# Mutations in an antibody Fv modelled against a MarR family regulator

The target is a MarR family transcriptional regulator from Actinomycetes.

Target sequence: MDTDERRLTTKEAAAAAGMTPGGWRSMVSRGSGPLPDGRYDERTPWWYESTVQRFKASRRSRGRPRKAE

Starting VH and VL, each numbered sequentially: VH: QVQLVQSGAEVKKPGSSVKVSCKASGGSFSSSHISWVRQAPGQGLEWMGRIDPNYGITNYAQKFQGRVTITADKSTSTAYMELSSLRSEDTAVYYCARLEFDSSTSDYYLAYWGQGTLVTVSS VL: DIQMTQSPSSVSASVGDRVTITCRASQGISNFLAWYQQTPGKAPKLLIYAASSLQSGVPSRFSGSGSGTDFTLTISSLQPEDFATYYCQQSFNAPFTFGPGTKVDIK

Folding the sequences together gives this model.
Amino acid sequence: MDTDERRLTTKEAAAAAGMTPGGWRSMVSRGSGPLPDGRYDERTPWWYESTVQRFKASRRSRGRPRKAE
Amino acid sequence: QVQLVQSGAEVKKPGSSVKVSCKASGGSFSSSHISWVRQAPGQGLEWMGRIDPNYGITNYAQKFQGRVTITADKSTSTAYMELSSLRSEDTAVYYCARLEFDSSTSDYYLAYWGQGTLVTVSS
Amino acid sequence: DIQMTQSPSSVSASVGDRVTITCRASQGISNFLAWYQQTPGKAPKLLIYAASSLQSGVPSRFSGSGSGTDFTLTISSLQPEDFATYYCQQSFNAPFTFGPGTKVDIK
């Protein structure tokens, strides 16, 4: 029952996921990354650290999508 | 085209658990977020939490943290909401709803709703 | 948590009337607000997203306005099918809370 979880900015979320900030932003704007858990203002989203870690874990278990069908 | 069909009504005793299912058809289940919203008799809507089925990422309202578990099974296009340690105050209609993402605003809304599942908790 | 309030809690109106419903957030939420309609015994239906954007298939007599903390849903000419309860919801910060609802009844 923890309620005081760290909130990550775009830059921090990207770093935690092993991505560039531009790569993270692009992925999220396409709707293929985790939705923000909140915002500081209209243009400044944030994610819980656990959200980013679960995304990172999910990517590793699924592999990179570069295979032919 | 998008449809959400929920499991049938349930009657439960205090202290037990309930698991409500929400089967999606139409659209892509793994790219769609599912939210759970409840409504006690004669009352308003209460947001419980959501799941991203593609990544298994969940977010719960603090009020339900520790009692609610939201899961998804991509192979059956079905989301589940389990609520434990039931009390009479948990008597409500439970809805699942599909979140639509608007990339231009980076925002999301509950565009498609299931028919609702009445859960009655009686002593 | 962001608390949402609505005013009035209920209104009696006639077919053809202009009905205005307000929604207020406990902090600024920019335009991250949606409006839902619920008729008795049915699931809610999305009307407006992003404060003012009309959902596909929703009649143009519905409109939304506002930003920041104060928002308005307007029904320009009430129809028989519009007697329902209307809820706002913020999508700014989790938990994504709803307003308590405004009931529109036949006069």
């Amino acid at each position: 029952m923890d309620t005081d979880e760290r909130r990550l900015t775009t830059k921090e979320a990207a770093a935690a996921a092993g991505m560039t900030p531009g790569g993270w932003r692009s992925m999220v704007s396409r709707g293929s990354g985790p939705l923000p858990d909140g915002r500081y203002d209209e243009r400044t989203p944030w994610w819980y650290e656990s959200t980013v870690q679960r995304f990172k874990a999910s990517r590793r278990s699924r592999g990179r999508p570069r295979k032919a069908e | 085209q998008v449809q959400l069909v929920q499991s049938g009504a349930e009657v439960k005793k205090p202290g037990s658990s309930v698991k409500v299912s929400c089967k999606a058809s139409g659209g892509s289940f793994s790219s769609s977020h599912i939210s759970w919203v409840r409504q006690a008799p004669g009352q308003g809507l209460e947001w419980m939490g959501r799941i991203d089925p593609n990544y298994g990422i969940t977010n719960y309202a603090q009020k339900f943290q520790g009692r609610v578990t939201i899961t998804a099974d991509k192979s059956t296009s079905t989301a589940y909401m389990e609520l434990s340690s039931l009390r009479s105050e948990d008597t409500a209609v439970y809805y699942c709803a599909r979140l639509e993402f608007d990339s231009s605003t980076s925002d999301y809304y509950l565009a498609y709703w299931g028919q609702g599942t009445l859960v009655t908790v009686s002593s | 948590d962001i608390q949402m309030t609505q005013s009035p809690s209920s209104v009696s109106a006639s077919v053809g009337d202009r009905v205005t419903i307000t929604c207020r957030a406990s902090q600024g939420i920019s335009n991250f607000l949606a409006w839902y309609q619920q008729t008795p015994g049915k699931a809610p239906k999305l009307l407006i997203y992003a404060a003012s954007s009309l959902q596909s298939g929703v009649p143009s007599r519905f409109s939304g306005s506002g930003s920041g903390t104060d928002f308005t849903l307007t029904i320009s000419s009430l129809q028989p099918e519009d007697f329902a309860t209307y809820y706002c919801q913020q999508s700014f910060n989790a938990p994504f809370t709803f307003g308590p609802g405004t009931k529109v009844d036949i006069k």

All structures and outcomes here are computed predictions of interface quality, and none has been checked by experiment.

## Trial 1: VH Y55E

With VH Y55E in CDR-H2, the modelled interface deteriorates. The tyrosine lies against target S32, G33, F55 and S58 and hydrogen-bonds to the S32 backbone. Glutamate instead forms salt bridges with target R62 and R64 and backbone hydrogen bonds with S58 and R62. These apparently fail to make up for the ring's packing, and tyrosine stays.

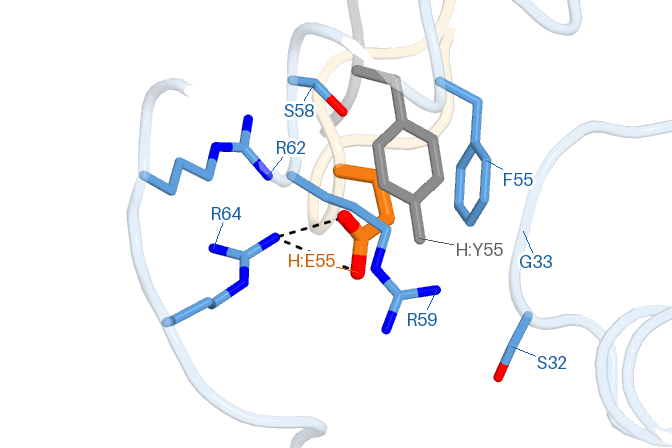
VH Y55E near target S32, F55, S58, R62 and R64, with the old side chain gray, the new one orange and target residues blue. Throughout, dashed lines are the polar contacts of just the one model drawn; the discussion ignores those that don't recur across predictions.

## Trial 2: VH Y55H

VH Y55H improves the modelled interface and becomes the best design so far. Histidine gives up the contacts with target S32 and G33 but still rests on helical F55 and S58, while VL N93 gains contact with target G38. A compact ring may fit this helix better, although the contacts do not establish why.

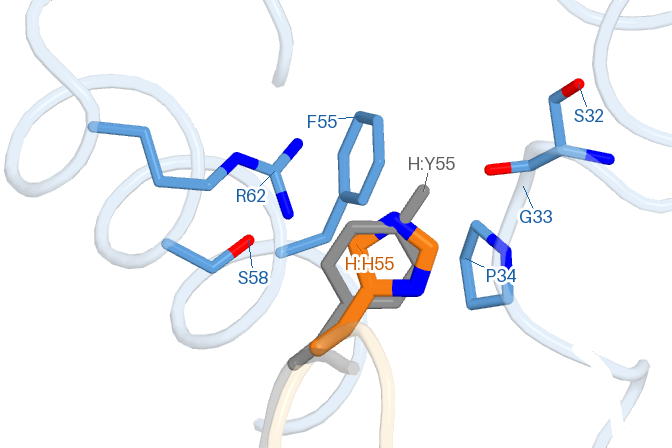
VH Y55H beside target S32, G33, F55 and S58.

## Trial 3: VH H55S

After VH H55S, the modelled interface deteriorates sharply. Serine only grazes target S58 and R62, the packing against target F55 disappears, and VH T58 loses its hydrogen bond to target R54. Together with the glutamate result, this suggests that the position needs a ring against the helix. Histidine is retained.

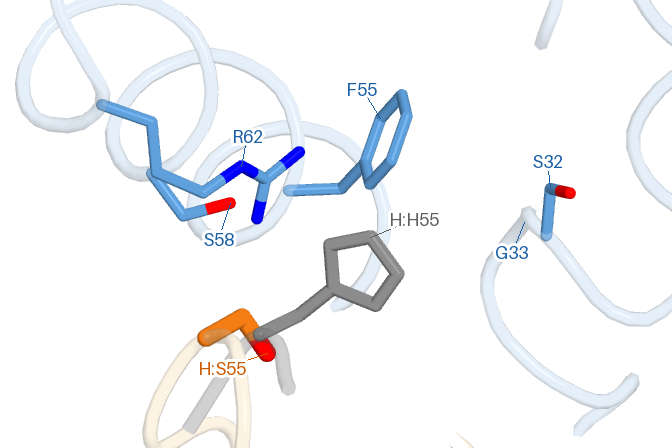
VH H55S near target F55, S58 and R62.

## Trial 4: VH I57R

VH I57R causes a large deterioration in the modelled interface and is discarded. The CDR-H2 isoleucine sits against target T51 and F55, whereas the arginine variant cannot be placed reliably. A long, positive side chain plausibly suits neither this largely nonpolar patch nor nearby target R54.

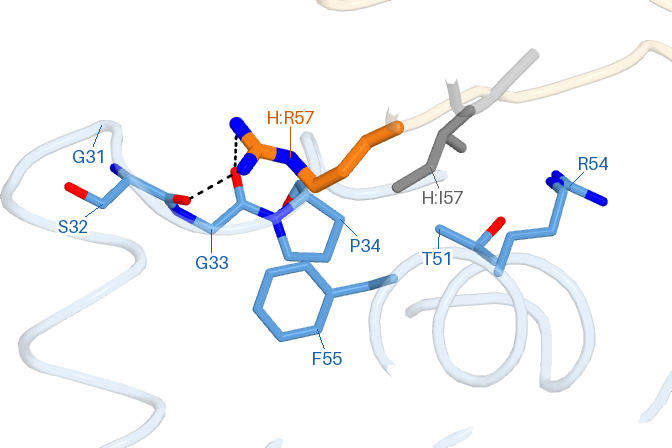
VH I57R with target P34, T51, R54 and F55.

## Trial 5: VL F96Y

The modelled interface deteriorates with VL F96Y in CDR-L3. Phenylalanine makes only marginal contact with target P36 and D37, and the added hydroxyl hydrogen-bonds to their backbone. The cost of burying a polar group may outweigh that gain, so phenylalanine remains.

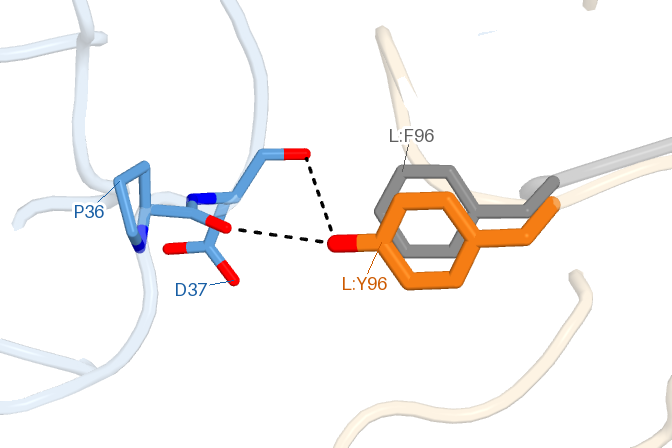
VL F96Y beside target P36 and D37.

## Trial 6: VL F92W

VL F92W, also in CDR-L3, makes the modelled interface deteriorate and is not kept. Tryptophan preserves the backbone pairing with target R39 and the packing against R39 and D41. It also reaches target E42 and adds a hydrogen bond to the R39 backbone, while VL S30 bonds to E42. These added contacts leave the decline unexplained.

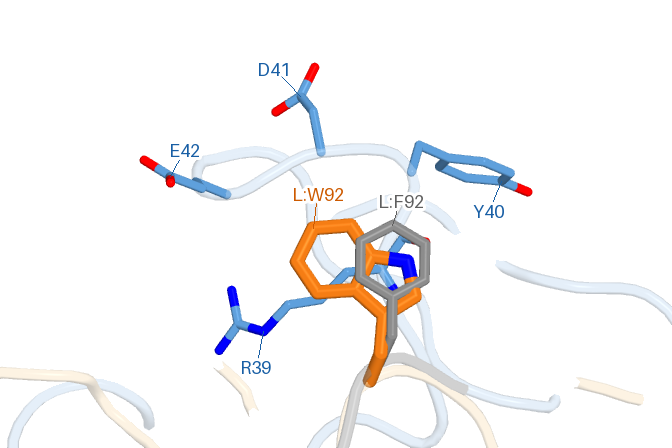
VL F92W alongside target R39, Y40, D41 and E42.

## Trial 7: VH H33Y+S106Q

With VH H33Y+S106Q, the modelled interface improves, and both mutations are carried forward. In CDR-H1, tyrosine maintains histidine's packing against target L35 and adds a hydrogen bond to its backbone. In CDR-H3, glutamine keeps serine's backbone hydrogen bond to target R39 and extends to target S29, touching it and bonding to its backbone. Longer reach could help at either site, but the contributions cannot be separated.

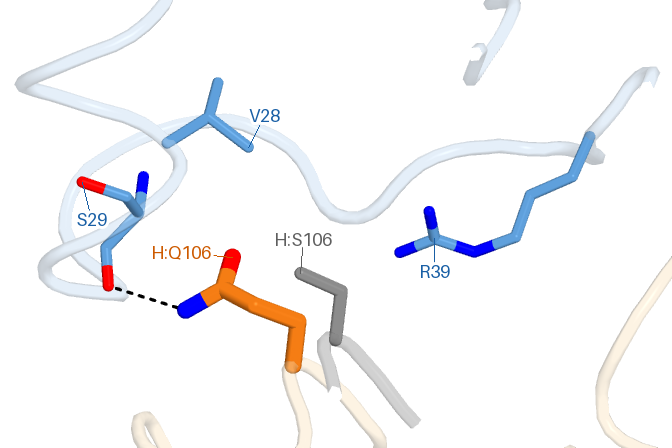
VH S106Q with target V28, S29 and R39.

## Trial 8: VH Y108S

VH Y108S in CDR-H3 improves the modelled interface and joins the best design so far. Tyrosine covers target L35 and P36, whereas serine merely brushes L35. VH F101 gains packing against L35, and VH R50 loses its salt bridge with target D37. Neighbouring side chains may settle better without the tyrosine, but the contacts offer no clear explanation.

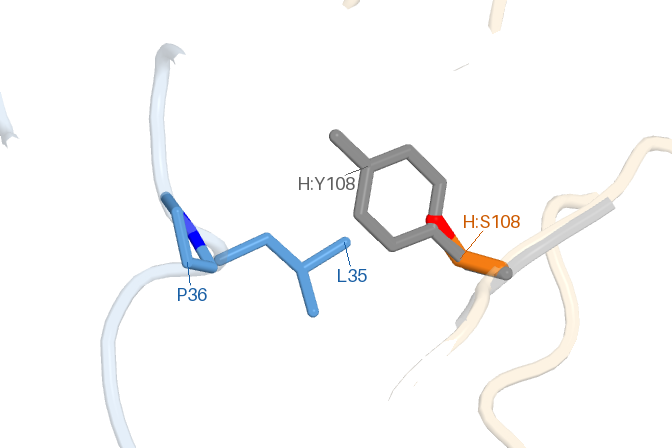
VH Y108S next to target L35 and P36.

## Trial 9: VH I57L

The modelled interface is essentially unchanged by VH I57L. Leucine keeps the contacts with target P34 and F55 and exchanges T51 for R54, while VH L99 loses contact with target L35. Either branched hydrophobic residue seems to fit where arginine does not. Isoleucine stays.

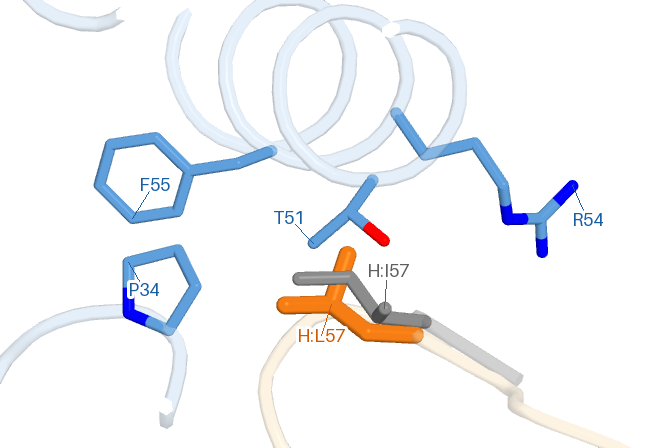
VH I57L among target P34, T51, R54 and F55.

## Trial 10: VH P53L+T58Y

VH P53L+T58Y in CDR-H2 leaves the modelled interface about level, and neither mutation is adopted. VH residue 53 has no persistent target contact before or after. Tyrosine turns threonine's glancing contact with target R54 into packing and hydrogen bonding. The loss of contacts between VH L99 and target L35, and between VL N93 and target G38, may offset this gain.

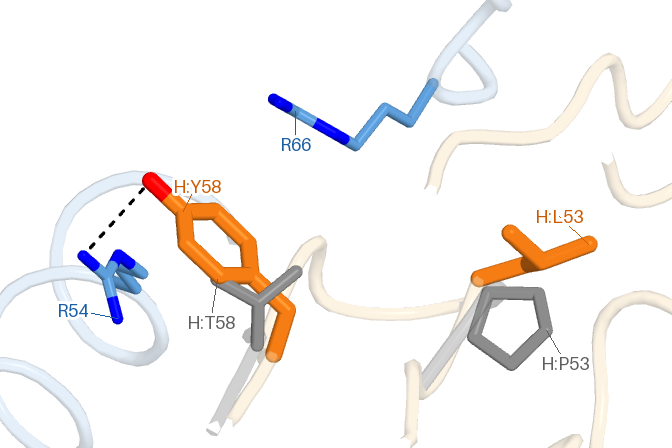
VH P53L+T58Y with target R54 and R66.

## Trial 11: VH G56F+VL S30G

Combining VH G56F with VL S30G makes no appreciable difference to the modelled interface. In CDR-H2, phenylalanine only skims target R54, as glycine does. In CDR-L1, removing the serine side chain reduces contact with target E42. Both sites appear peripheral, and the original residues remain.

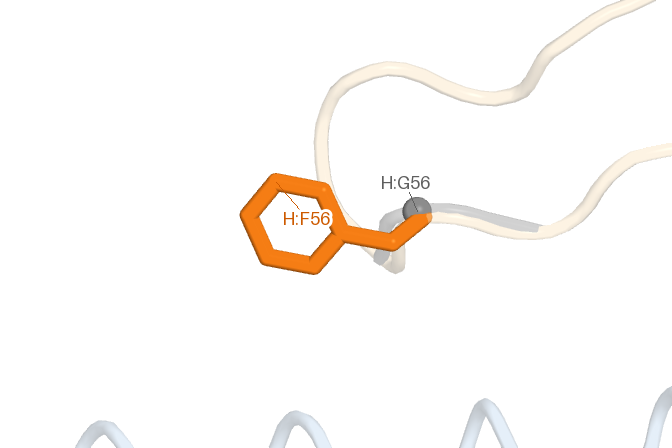
VH G56F, with no target residue close enough to be drawn.

## Trial 12: VH R50M+VL A94Y

Under VH R50M+VL A94Y, the modelled interface deteriorates markedly, and the pair is dropped. Methionine in CDR-H2 loses arginine's packing against target L35 and its hydrogen bond to the P36 backbone. Tyrosine in CDR-L3 leans on target D37 but lacks alanine's backbone pairing with it.

VL F92 also loses its backbone pairing with target R39, and VH I57 and L99 lose contact with target P34 and L35, respectively. A new bond from VL S30 to target E42 does not compensate. Disrupted pairing along the target strand is a plausible cause, though neither mutation is isolated.

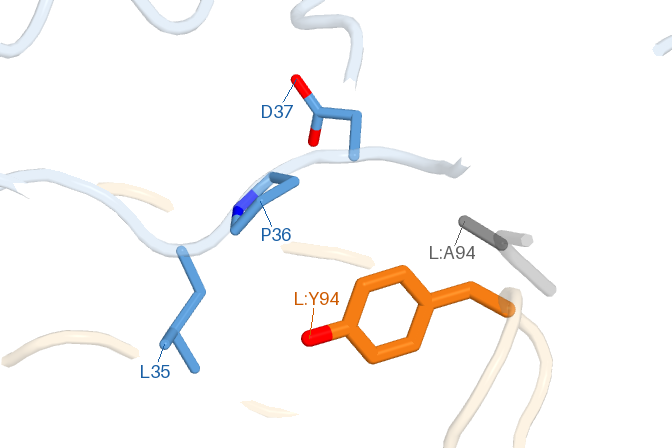
VL A94Y near target L35, P36 and D37.

## Trial 13: VH P53D

With VH P53D, the modelled interface holds steady. Proline has no lasting target contact, and aspartate comes only fleetingly near target R62, apparently too far away for a salt bridge. VH L99 again loses contact with target L35 at no evident cost. Proline is kept.

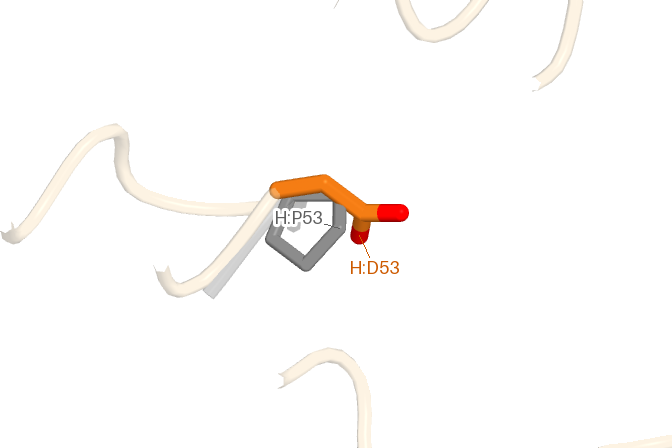
VH P53D, with no target residue within drawing range.

## Trial 14: VH R50Y+VL F92S

VH R50Y+VL F92S has little net effect on the modelled interface and is not carried forward. Tyrosine replaces arginine's packing and hydrogen bond with light contact along target L35 to D37. Serine gives up phenylalanine's packing against target R39 and D41 but preserves the backbone pairing with R39. VL N93 loses its bond to the R39 backbone, while VL S30 gains one to the target E42 backbone. Main-chain pairing may matter more here than either original side chain.

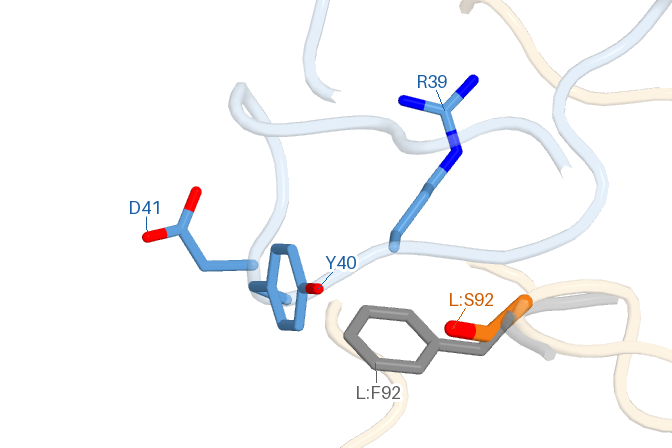
VL F92S alongside target R39, Y40 and D41.

## Trial 15: VH S108F

The modelled interface neither improves nor deteriorates with VH S108F, so serine stays. Phenylalanine restores close contact with target L35, and the salt bridge between VH R50 and target D37 returns. Because a ring is tolerated, the earlier tyrosine's drawback may lie in its hydroxyl rather than in bulk alone.

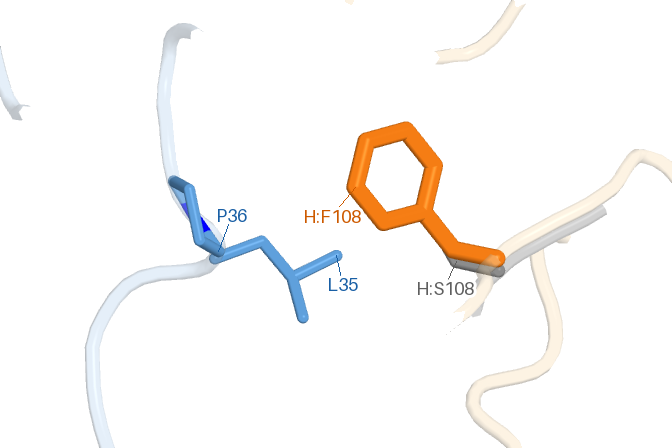
VH S108F next to target L35 and P36.

## Trial 16: VH R50Y+L99P

VH R50Y+L99P makes the modelled interface deteriorate steeply, and both are discarded. Tyrosine touches target L35 but lacks arginine's bond to the P36 backbone, and proline in CDR-H3 loses leucine's contact with L35. VH Q106 loses its bond to the target S29 backbone, while VH T105 gains a backbone bond to target R39. VH R50Y is tolerated in trial 14, so distortion of CDR-H3 by proline is a likely but unproven cause.

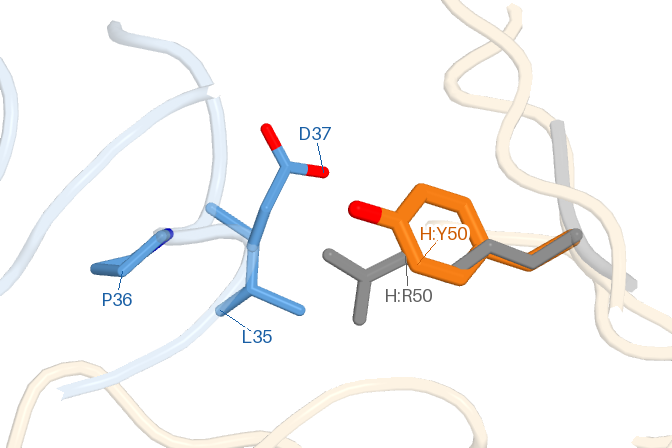
VH R50Y beside target L35, P36 and D37.

## The best design and what the target wants

The best design overall comes from trial 8 and carries VH H33Y+Y55H+S106Q+Y108S. Its modelled interface is greatly improved over the start and is predicted with confidence.

Final VH and VL: VH: QVQLVQSGAEVKKPGSSVKVSCKASGGSFSSSYISWVRQAPGQGLEWMGRIDPNHGITNYAQKFQGRVTITADKSTSTAYMELSSLRSEDTAVYYCARLEFDSSTQDSYLAYWGQGTLVTVSS VL: DIQMTQSPSSVSASVGDRVTITCRASQGISNFLAWYQQTPGKAPKLLIYAASSLQSGVPSRFSGSGSGTDFTLTISSLQPEDFATYYCQQSFNAPFTFGPGTKVDIK

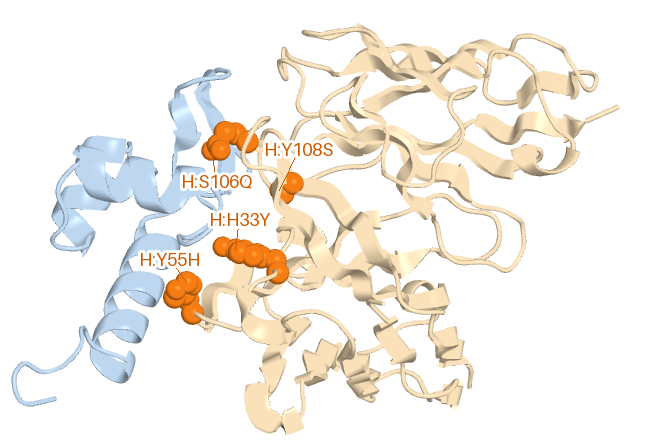
The whole final complex, with the target pale blue, the binder pale orange and side chains that differ from the start as orange spheres.

Against the target helix bearing T51, F55 and S58, the predictions favor a compact ring at VH 55, with histidine the best tried, and isoleucine or leucine at VH 57. Around target L35, they favor packing from VH Y33, R50, L99 and F101, with serine or phenylalanine at VH 108. The tyrosine at VH 33 and glutamine at VH 106, favored as a pair, reach the target backbone at L35 and S29.

Along the target strand, the favored design pairs the backbones of VL F92 and A94 with target R39 and D37, supported by hydrogen bonds from VL N93 and VH N59.

The predictions disfavor glutamate or serine at VH 55, arginine at VH 57, tryptophan at VL 92, tyrosine at VL 96, and the combinations VH R50M+VL A94Y and VH R50Y+L99P. Extra hydrogen bonds or salt bridges do not by themselves ensure a better modelled interface.